# Side-chain swaps in a minibinder against a Vibrio NUDIX protein

The target is a NUDIX domain-containing protein from Vibrio: MKEKFCKDCGHLLTERDCTNEGIVPFCNHCNQYRFPAFSIAISSIILNPEQTKIVLIQQYGRKDNILVAGYVAQGDNLESTLIREIQEELGLSVQSYRFMSSEYHKGSNTLMCNYLCTVNSENLSGTNHEIDHAAWFTFAEAVRDVKRDSLAQTFLHRAIDSLK

The starting design is a 68-residue minibinder: GRTIYVEVRIRYENDDGKTKFLFLNIAADDDDEVTLPSLEEEAEHEARKMLRGRARFEEIELEIHLEN

The predicted pose of the binder on its target:
Amino acid sequence: MKEKFCKDCGHLLTERDCTNEGIVPFCNHCNQYRFPAFSIAISSIILNPEQTKIVLIQQYGRKDNILVAGYVAQGDNLESTLIREIQEELGLSVQSYRFMSSEYHKGSNTLMCNYLCTVNSENLSGTNHEIDHAAWFTFAEAVRDVKRDSLAQTFLHRAIDSLK
Amino acid sequence: GRTIYVEVRIRYENDDGKTKFLFLNIAADDDDEVTLPSLEEEAEHEARKMLRGRARFEEIELEIHLEN
């Protein structure tokens, strides 16, 4: 839609012409342009050590099966975020990882950075309170049972094809 | 299915004690599994993760606006 509110004062933004940039959100309270920004997140397909199964999780009281994902905080990089999210949420150590693709998701205004990784163990007992459910799925089960019509489903198909 | 776009406004205090705002957009499918409490839980959780290490997390104000 548009940038609605000033990040510094919280007031509604207007629009104002900015030379060579066109119409840009503007805060009349701060008297400053607020150039559009976007979020960056990682999304991960997590393989067991044998690379035969994928973790899917459920969060927030929802029963949809999804991938482990997380926003990249300012000052972090993609890889440290990937490793930290998996360790914090599942209690697992990333042994190897590979960048697969990035996709801009307009609805969430987020650049999704897709990783394929392998962890050290199938033991999900270290899953933290943020995760309602976590389980290992075979490739066929993961394709069948991941949230339908999602970016995760598309990424899952691509990643599985790359392992053949 | 129809997509619901939720705009999230989070008010927080940075390391300098100044009030700042973080804005998130959450896109969700319009189905029975997506409830307002579940969107609020997601927004709070993700905001706290984004802000850690740069802000004092003791004061986060969460406001959610539904567009659909």

The binder's second strand lies against the target's N-terminal loop, from Phe5 to Gly10, and reaches target Gly107 and Ser108. Its helix runs past target Tyr60, Arg62 and Tyr71 toward an acidic patch that includes Glu85, Glu89 and Glu130.

All structures and effects on binding are computational predictions, not measurements. Each design is made from, and compared with, the best so far, called the incumbent.

## Phenylalanine 21 to tyrosine

Binder Phe21 rests against target Lys7 through Gly10 and shares a backbone hydrogen bond with Lys7. With tyrosine, predicted affinity is essentially unchanged. The same contacts persist, so the added hydroxyl seems to contribute little, and the starting design remains the incumbent.

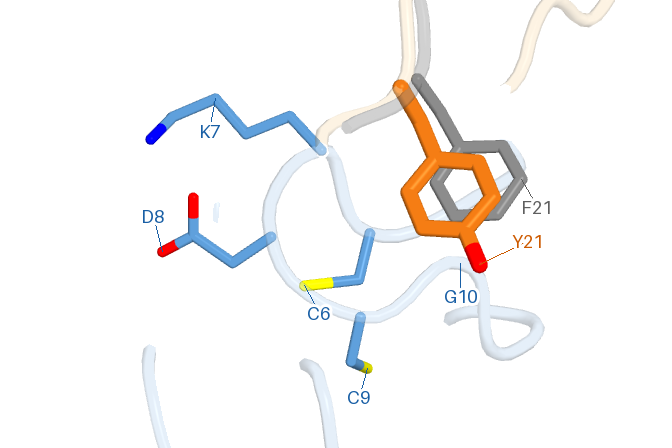
Phenylalanine 21 (gray, old) to tyrosine (orange, new), beside target Cys6 through Gly10 (blue). Here and below, any dashes link polar atoms that lie close in one sampled model; the discussion ignores those that don't recur across predictions.

## Arginine 54 to leucine

Arg54, in a binder loop, leans on target Gln74. Leucine is predicted to weaken binding. The binder can no longer be placed reliably; a hydrophobic side chain may be a poor partner for the polar glutamine.

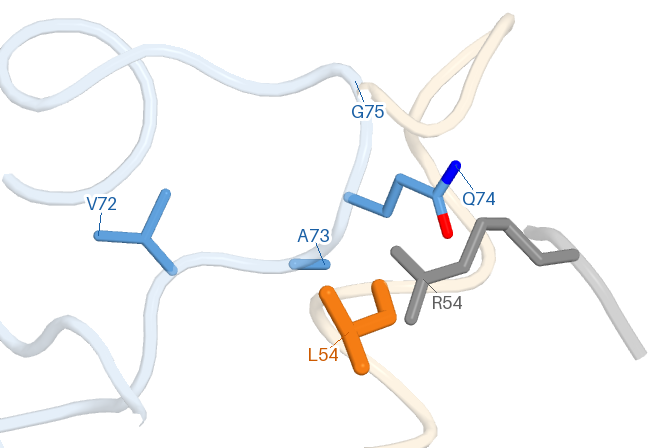
Arginine 54 to leucine, overlaid on the incumbent's pose near target Gln74.

## Histidine 45 to asparagine

From the binder's helix, His45 touches and hydrogen-bonds to target Tyr60 and Glu130. The swap is computed to be roughly neutral. Asparagine preserves those hydrogen bonds, which may suffice, although binder Ser38 loses its own to target Arg62.

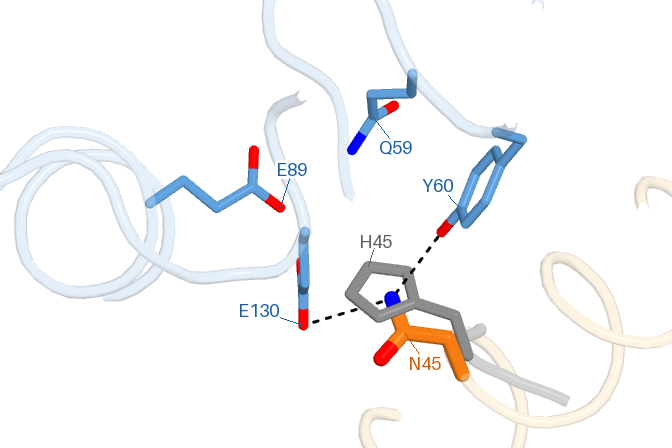
Histidine 45 to asparagine, with target Tyr60 and Glu130.

## Arginine 9 to serine

Arg9, on the binder's first strand, only grazes target Gly10. Serine leaves the modelled interaction about as strong. It makes no lasting contact, and there was probably little to lose.

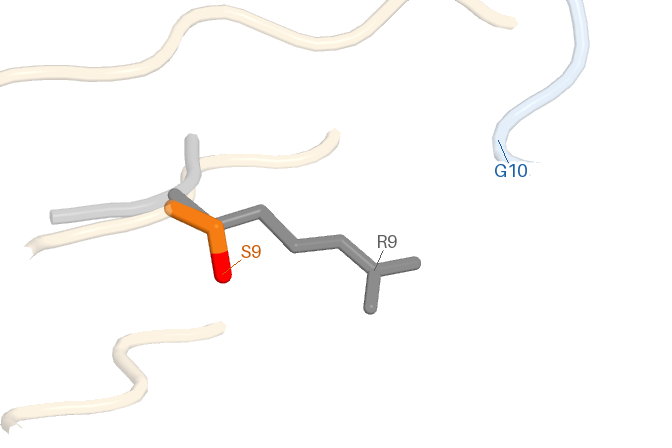
Arginine 9 to serine, near target Gly10.

## Glutamate 33 to histidine and glutamate 42 to methionine

Binder loop residue Glu33 hydrogen-bonds to the backbone of target Lys63, while helix residue Glu42 lies against target Tyr60 and forms a salt bridge with Arg62. Predicted affinity falls when both are replaced. No dependable pose emerges; losing the bridge is a plausible cause, but neither swap is isolated.

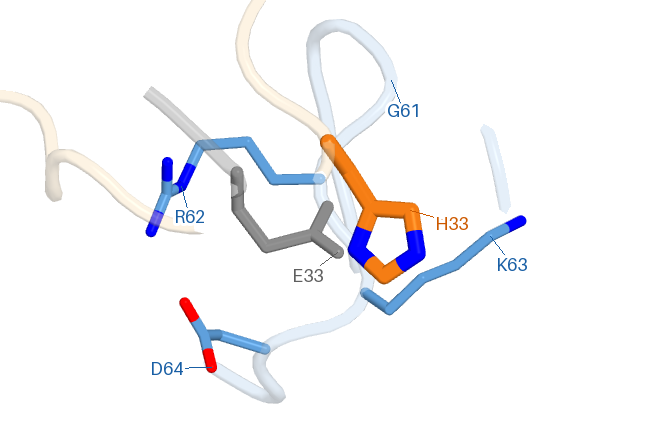
Glutamate 33 to histidine, beside target Gly61 through Asp64.

## Glutamate 42 to leucine and glutamate 67 to glycine

Binder Glu42 pairs with target Arg62, whereas Glu67, on the binder's third strand, has no stable partner. Together the swaps are computed to be unfavorable, and the pose is uncertain. Leucine cannot form a salt bridge and glycine may loosen the strand, so either could contribute.

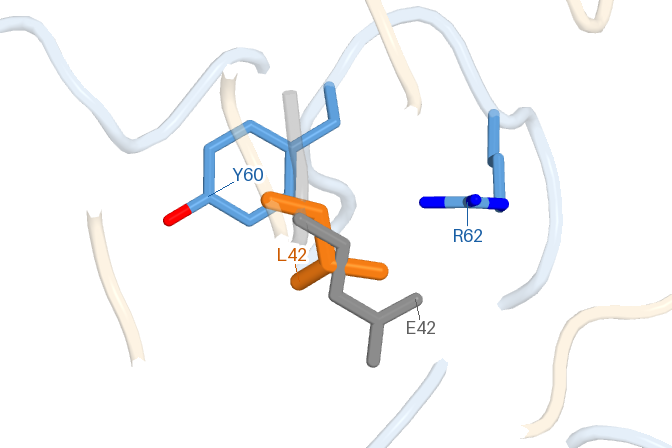
Glutamate 42 to leucine, with target Tyr60 and Arg62.

## Glutamate 33 to tyrosine and glutamate 42 to asparagine

These binder glutamates engage the target loop carrying Tyr60, Arg62 and Lys63. The modelled interface deteriorates, leaving no trustworthy contacts to read. Asparagine's neutral amide may be no substitute for a charge, though the bulky tyrosine could also be responsible.

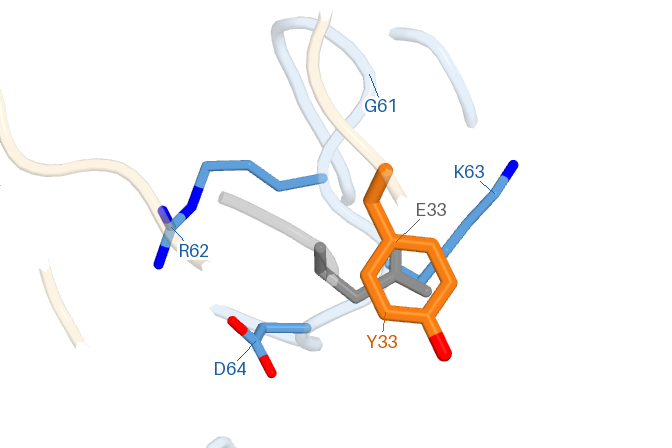
Glutamate 33 to tyrosine, near target Arg62 and Lys63.

## Glutamate 42 to arginine

Here binder Glu42, which meets target Tyr60 and Arg62, changes alone. The swap is predicted to weaken binding. The binder's placement is unresolved, but the likely reason is that a positive charge replaces the negative one facing target Arg62.

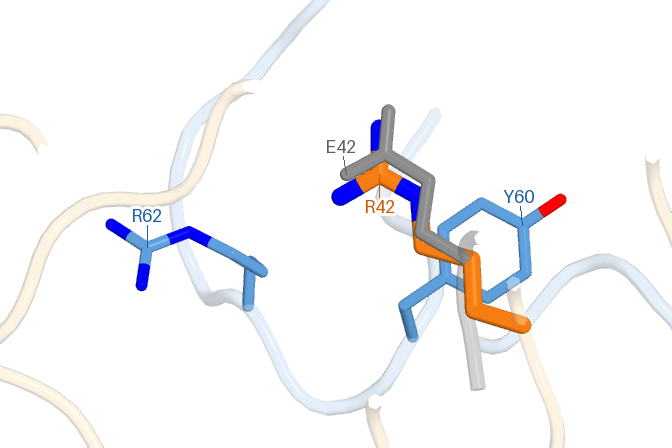
Glutamate 42 to arginine, with target Tyr60 and Arg62.

## Glutamate 7 to isoleucine

On the binder's first strand, Glu7 forms a salt bridge with target Lys4. Predicted affinity holds about level with isoleucine. The new side chain touches target Met1 instead, perhaps trading the charge pair for a hydrophobic contact of similar worth.

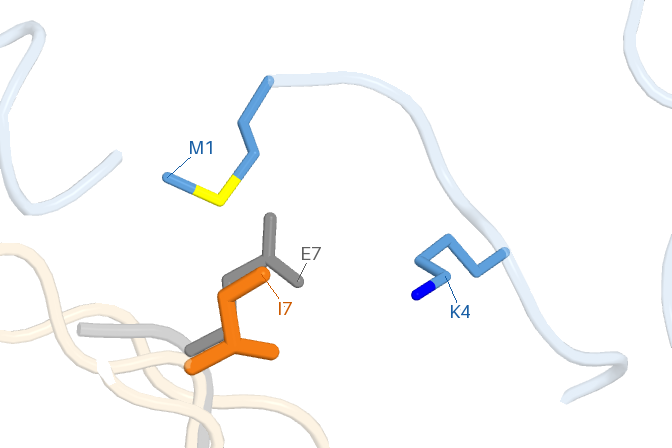
Glutamate 7 to isoleucine, with target Met1 and Lys4.

## Alanine 27 to valine

Ala27, on the binder's second strand, touches target Gly107. With valine the modelled interface improves, and this design becomes the incumbent. Val27 also reaches target His105 and Ser108. Its branched side chain suits a strand and probably fills the space better, outweighing the hydrogen bonds lost between binder Ser38 and target Arg62.

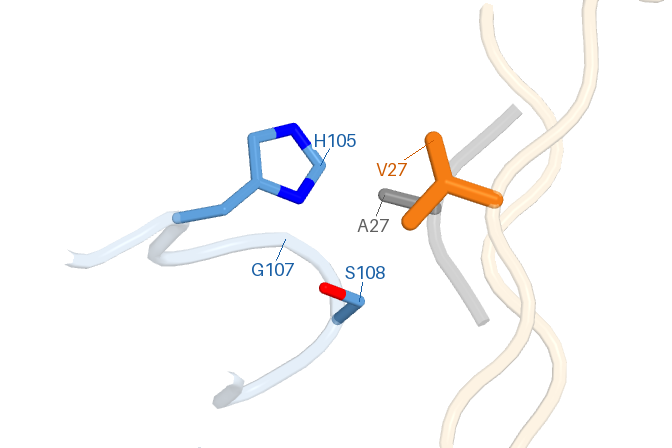
Alanine 27 to valine, with target His105, Gly107 and Ser108.

## Glutamate 42 to threonine

Binder Glu42 still contacts target Tyr60 and Arg62 in the new incumbent. The modelled interaction gets weaker with threonine, and no reliable pose results. Every replacement tried here removes the negative charge, which suggests that the salt bridge matters.

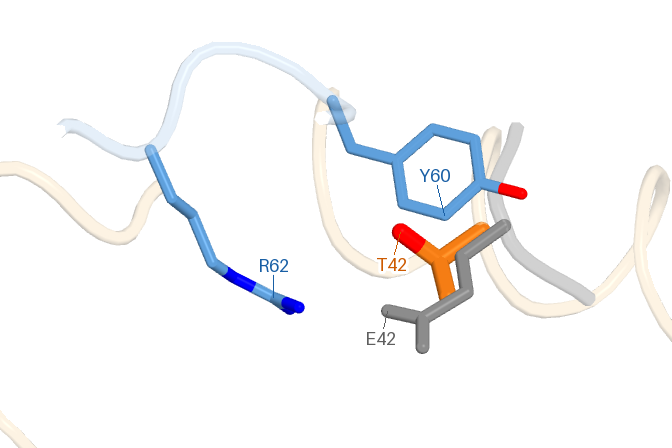
Glutamate 42 to threonine, with target Tyr60 and Arg62.

## Lysine 20 to leucine

Lys20, on the binder's second strand, forms a salt bridge with target Asp8. Leucine makes little difference to predicted affinity. It merely brushes target Lys7 and Asp8, so this charge pair appears dispensable.

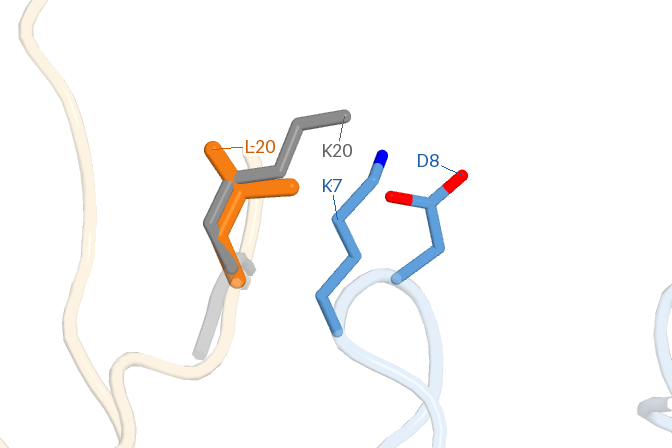
Lysine 20 to leucine, beside target Lys7 and Asp8.

## Arginine 52 to valine and glutamate 63 to tryptophan

Binder loop residue Arg52 pairs with target Glu88 while sitting near the like-charged Arg84; Glu63, on the binder's third strand, pairs with target Lys4. The double swap is computed to be unfavorable. Its pose is unclear, and removing either salt bridge could be the cause.

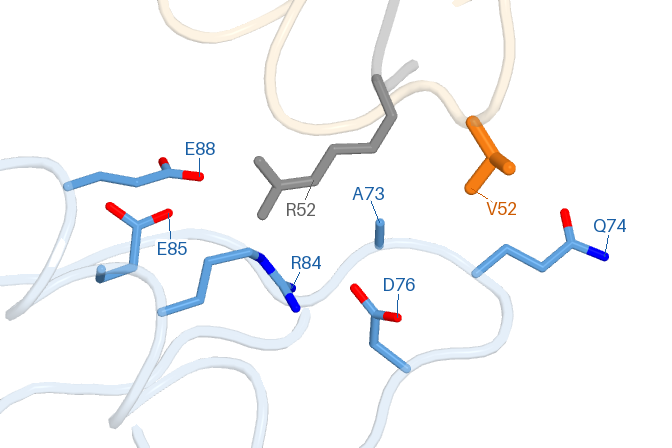
Arginine 52 to valine, overlaid on the incumbent's pose near target Arg84 and Glu88.

## Phenylalanine 21 to tyrosine and phenylalanine 23 to proline

Binder Phe21 covers target Lys7 through Gly10, and its strand neighbor Phe23 touches target Phe5 and Lys7. Predicted affinity rises, and both swaps pass into the incumbent. Tyr21 keeps the old contacts and adds target Phe5, which Pro23 also touches. Tyrosine alone was neutral earlier, so the compact proline may let Phe5 settle against it, but proline is never tested alone.

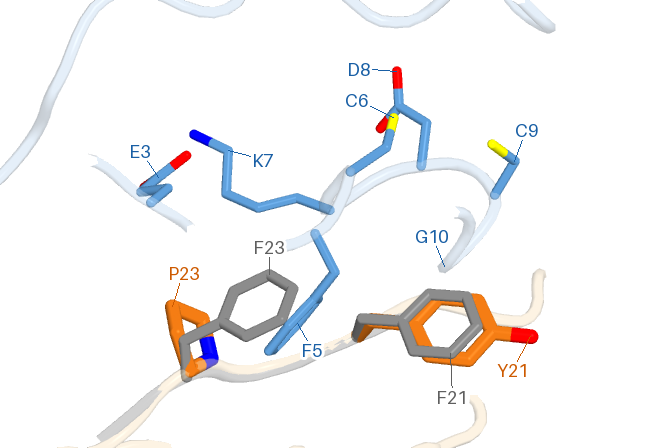
Phenylalanine 21 to tyrosine and phenylalanine 23 to proline, along target Phe5 through Gly10.

## Glutamate 7 to methionine and leucine 24 to phenylalanine

Binder Glu7 pairs with target Lys4, and Leu24, on the binder's second strand, rests on target Tyr71. Predicted affinity falls sharply. Met7 touches target Met1 and Lys4, Phe24 leaves target Tyr71 and only skims Ser39, and binder Tyr21 and Pro23 lose target Phe5. Since isoleucine was tolerated at position 7, the larger ring at 24 is the likelier culprit, though this is unproven.

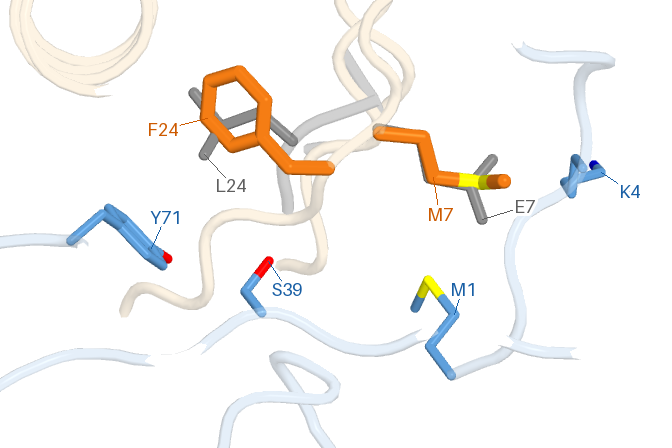
Glutamate 7 to methionine and leucine 24 to phenylalanine, with target Met1, Lys4, Ser39 and Tyr71.

## Proline 23 to leucine and asparagine 25 to serine

Binder Pro23 and Asn25 touch target Phe5 and Ser108, respectively. With these swaps the modelled interaction gets weaker. Both new residues keep those partners, but binder Tyr21 loses target Phe5. That loss may explain the result, although it cannot be assigned to either swap.

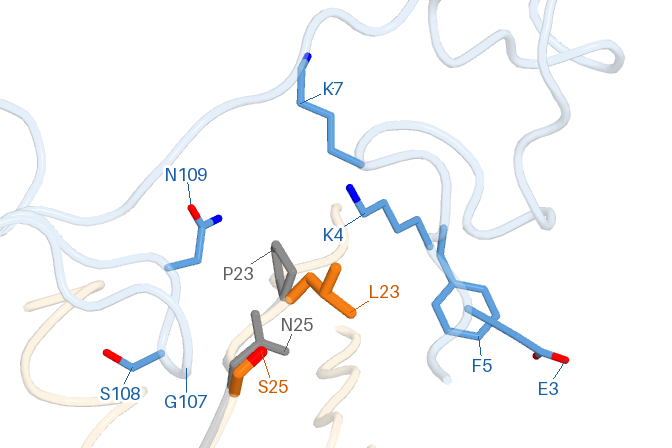
Proline 23 to leucine and asparagine 25 to serine, with target Phe5 and Ser108.

## Glutamate 33 to aspartate

In the incumbent, binder Glu33 has no persistent contact with the target. Shortening it to aspartate is computed to have no appreciable effect. Asp33 likewise finds no partner and keeps the same charge, which probably explains the tolerance.

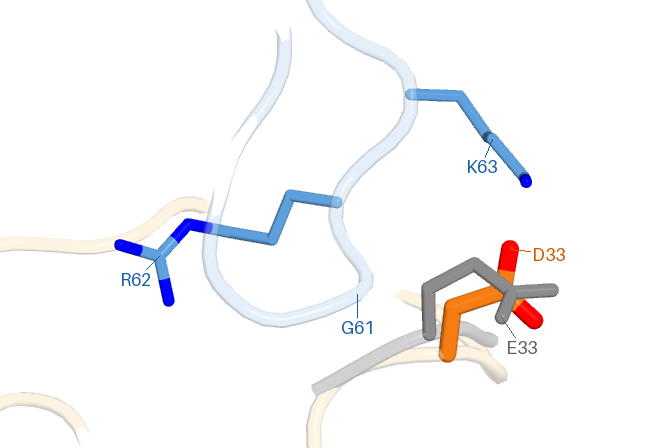
Glutamate 33 to aspartate, near target Gly61 through Lys63.

## Tyrosine 21 to arginine

Binder Tyr21 lies across target Phe5 and Lys7 through Gly10, with a backbone hydrogen bond to Lys7. Arginine is predicted to weaken binding greatly. It holds none of these contacts, and binder Glu7, Arg9 and Pro23 lose their links to target Lys4, Gly10 and Phe5. The aromatic ring apparently anchors this whole edge in a way that a flexible, charged chain cannot.

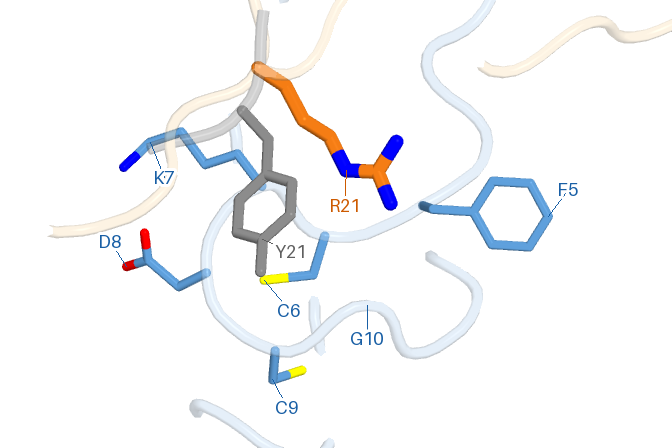
Tyrosine 21 to arginine, beside target Phe5 through Gly10.

## Glutamate 46 to asparagine

Glu46, on the binder's helix, hydrogen-bonds to target Tyr60 and lies against Tyr71. The swap is computed to be favorable and joins the incumbent. Asn46 keeps target Tyr71 but drops the hydrogen bond, while binder Glu33 engages target Arg62 and Lys63. The contacts give no clear explanation; shedding a negative charge near an acidic surface may help.

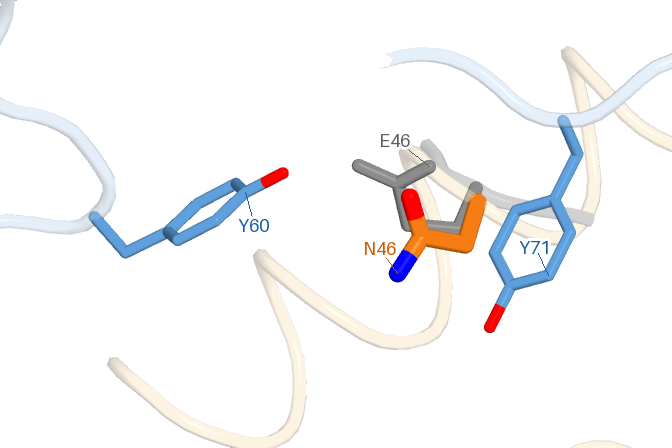
Glutamate 46 to asparagine, with target Tyr60 and Tyr71.

## The resulting design and what the target favors

The best design combines alanine 27 to valine, phenylalanine 21 to tyrosine, phenylalanine 23 to proline and glutamate 46 to asparagine. Its interface is modelled with confidence, and its predicted binding is far stronger than the starting design's.

Its sequence is: GRTIYVEVRIRYENDDGKTKYLPLNIVADDDDEVTLPSLEEEAEHNARKMLRGRARFEEIELEIHLEN

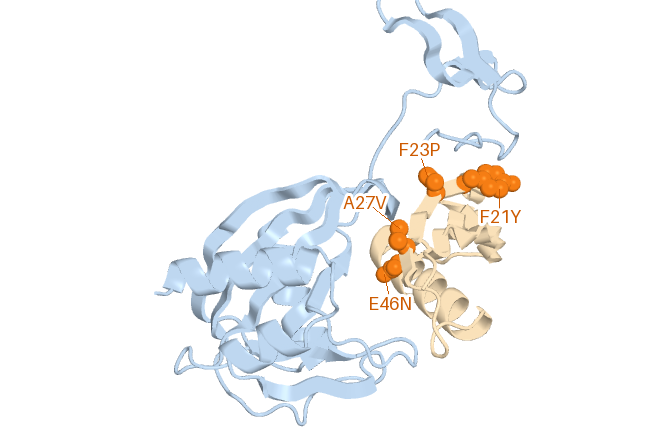
The final complex, with the target pale blue, the binder pale orange and the changed side chains as orange spheres.

Along the binder's second strand, the predictions favor an aromatic ring at 21 against the target's N-terminal loop, best as tyrosine paired with proline at 23 so that both meet target Phe5. They also favor valine at 27, a small branched residue against target His105 and Gly107. On the helix, they favor glutamate at 42 opposite target Arg62 and a neutral asparagine at 46 beside target Tyr71, while position 45 accepts either histidine or asparagine as a hydrogen-bonding partner for target Glu130.

The predictions argue against arginine at binder position 21, leucine at 54 and removing the charge at 42. Paired swaps suggest, less certainly, keeping binder Leu24 and Asn25 and the charges of Arg52 and Glu63. Salt bridges appear unequal in worth: those from binder Glu7 and Lys20 can each be given up at little predicted cost, whereas every design lacking Glu42 is computed to bind less well.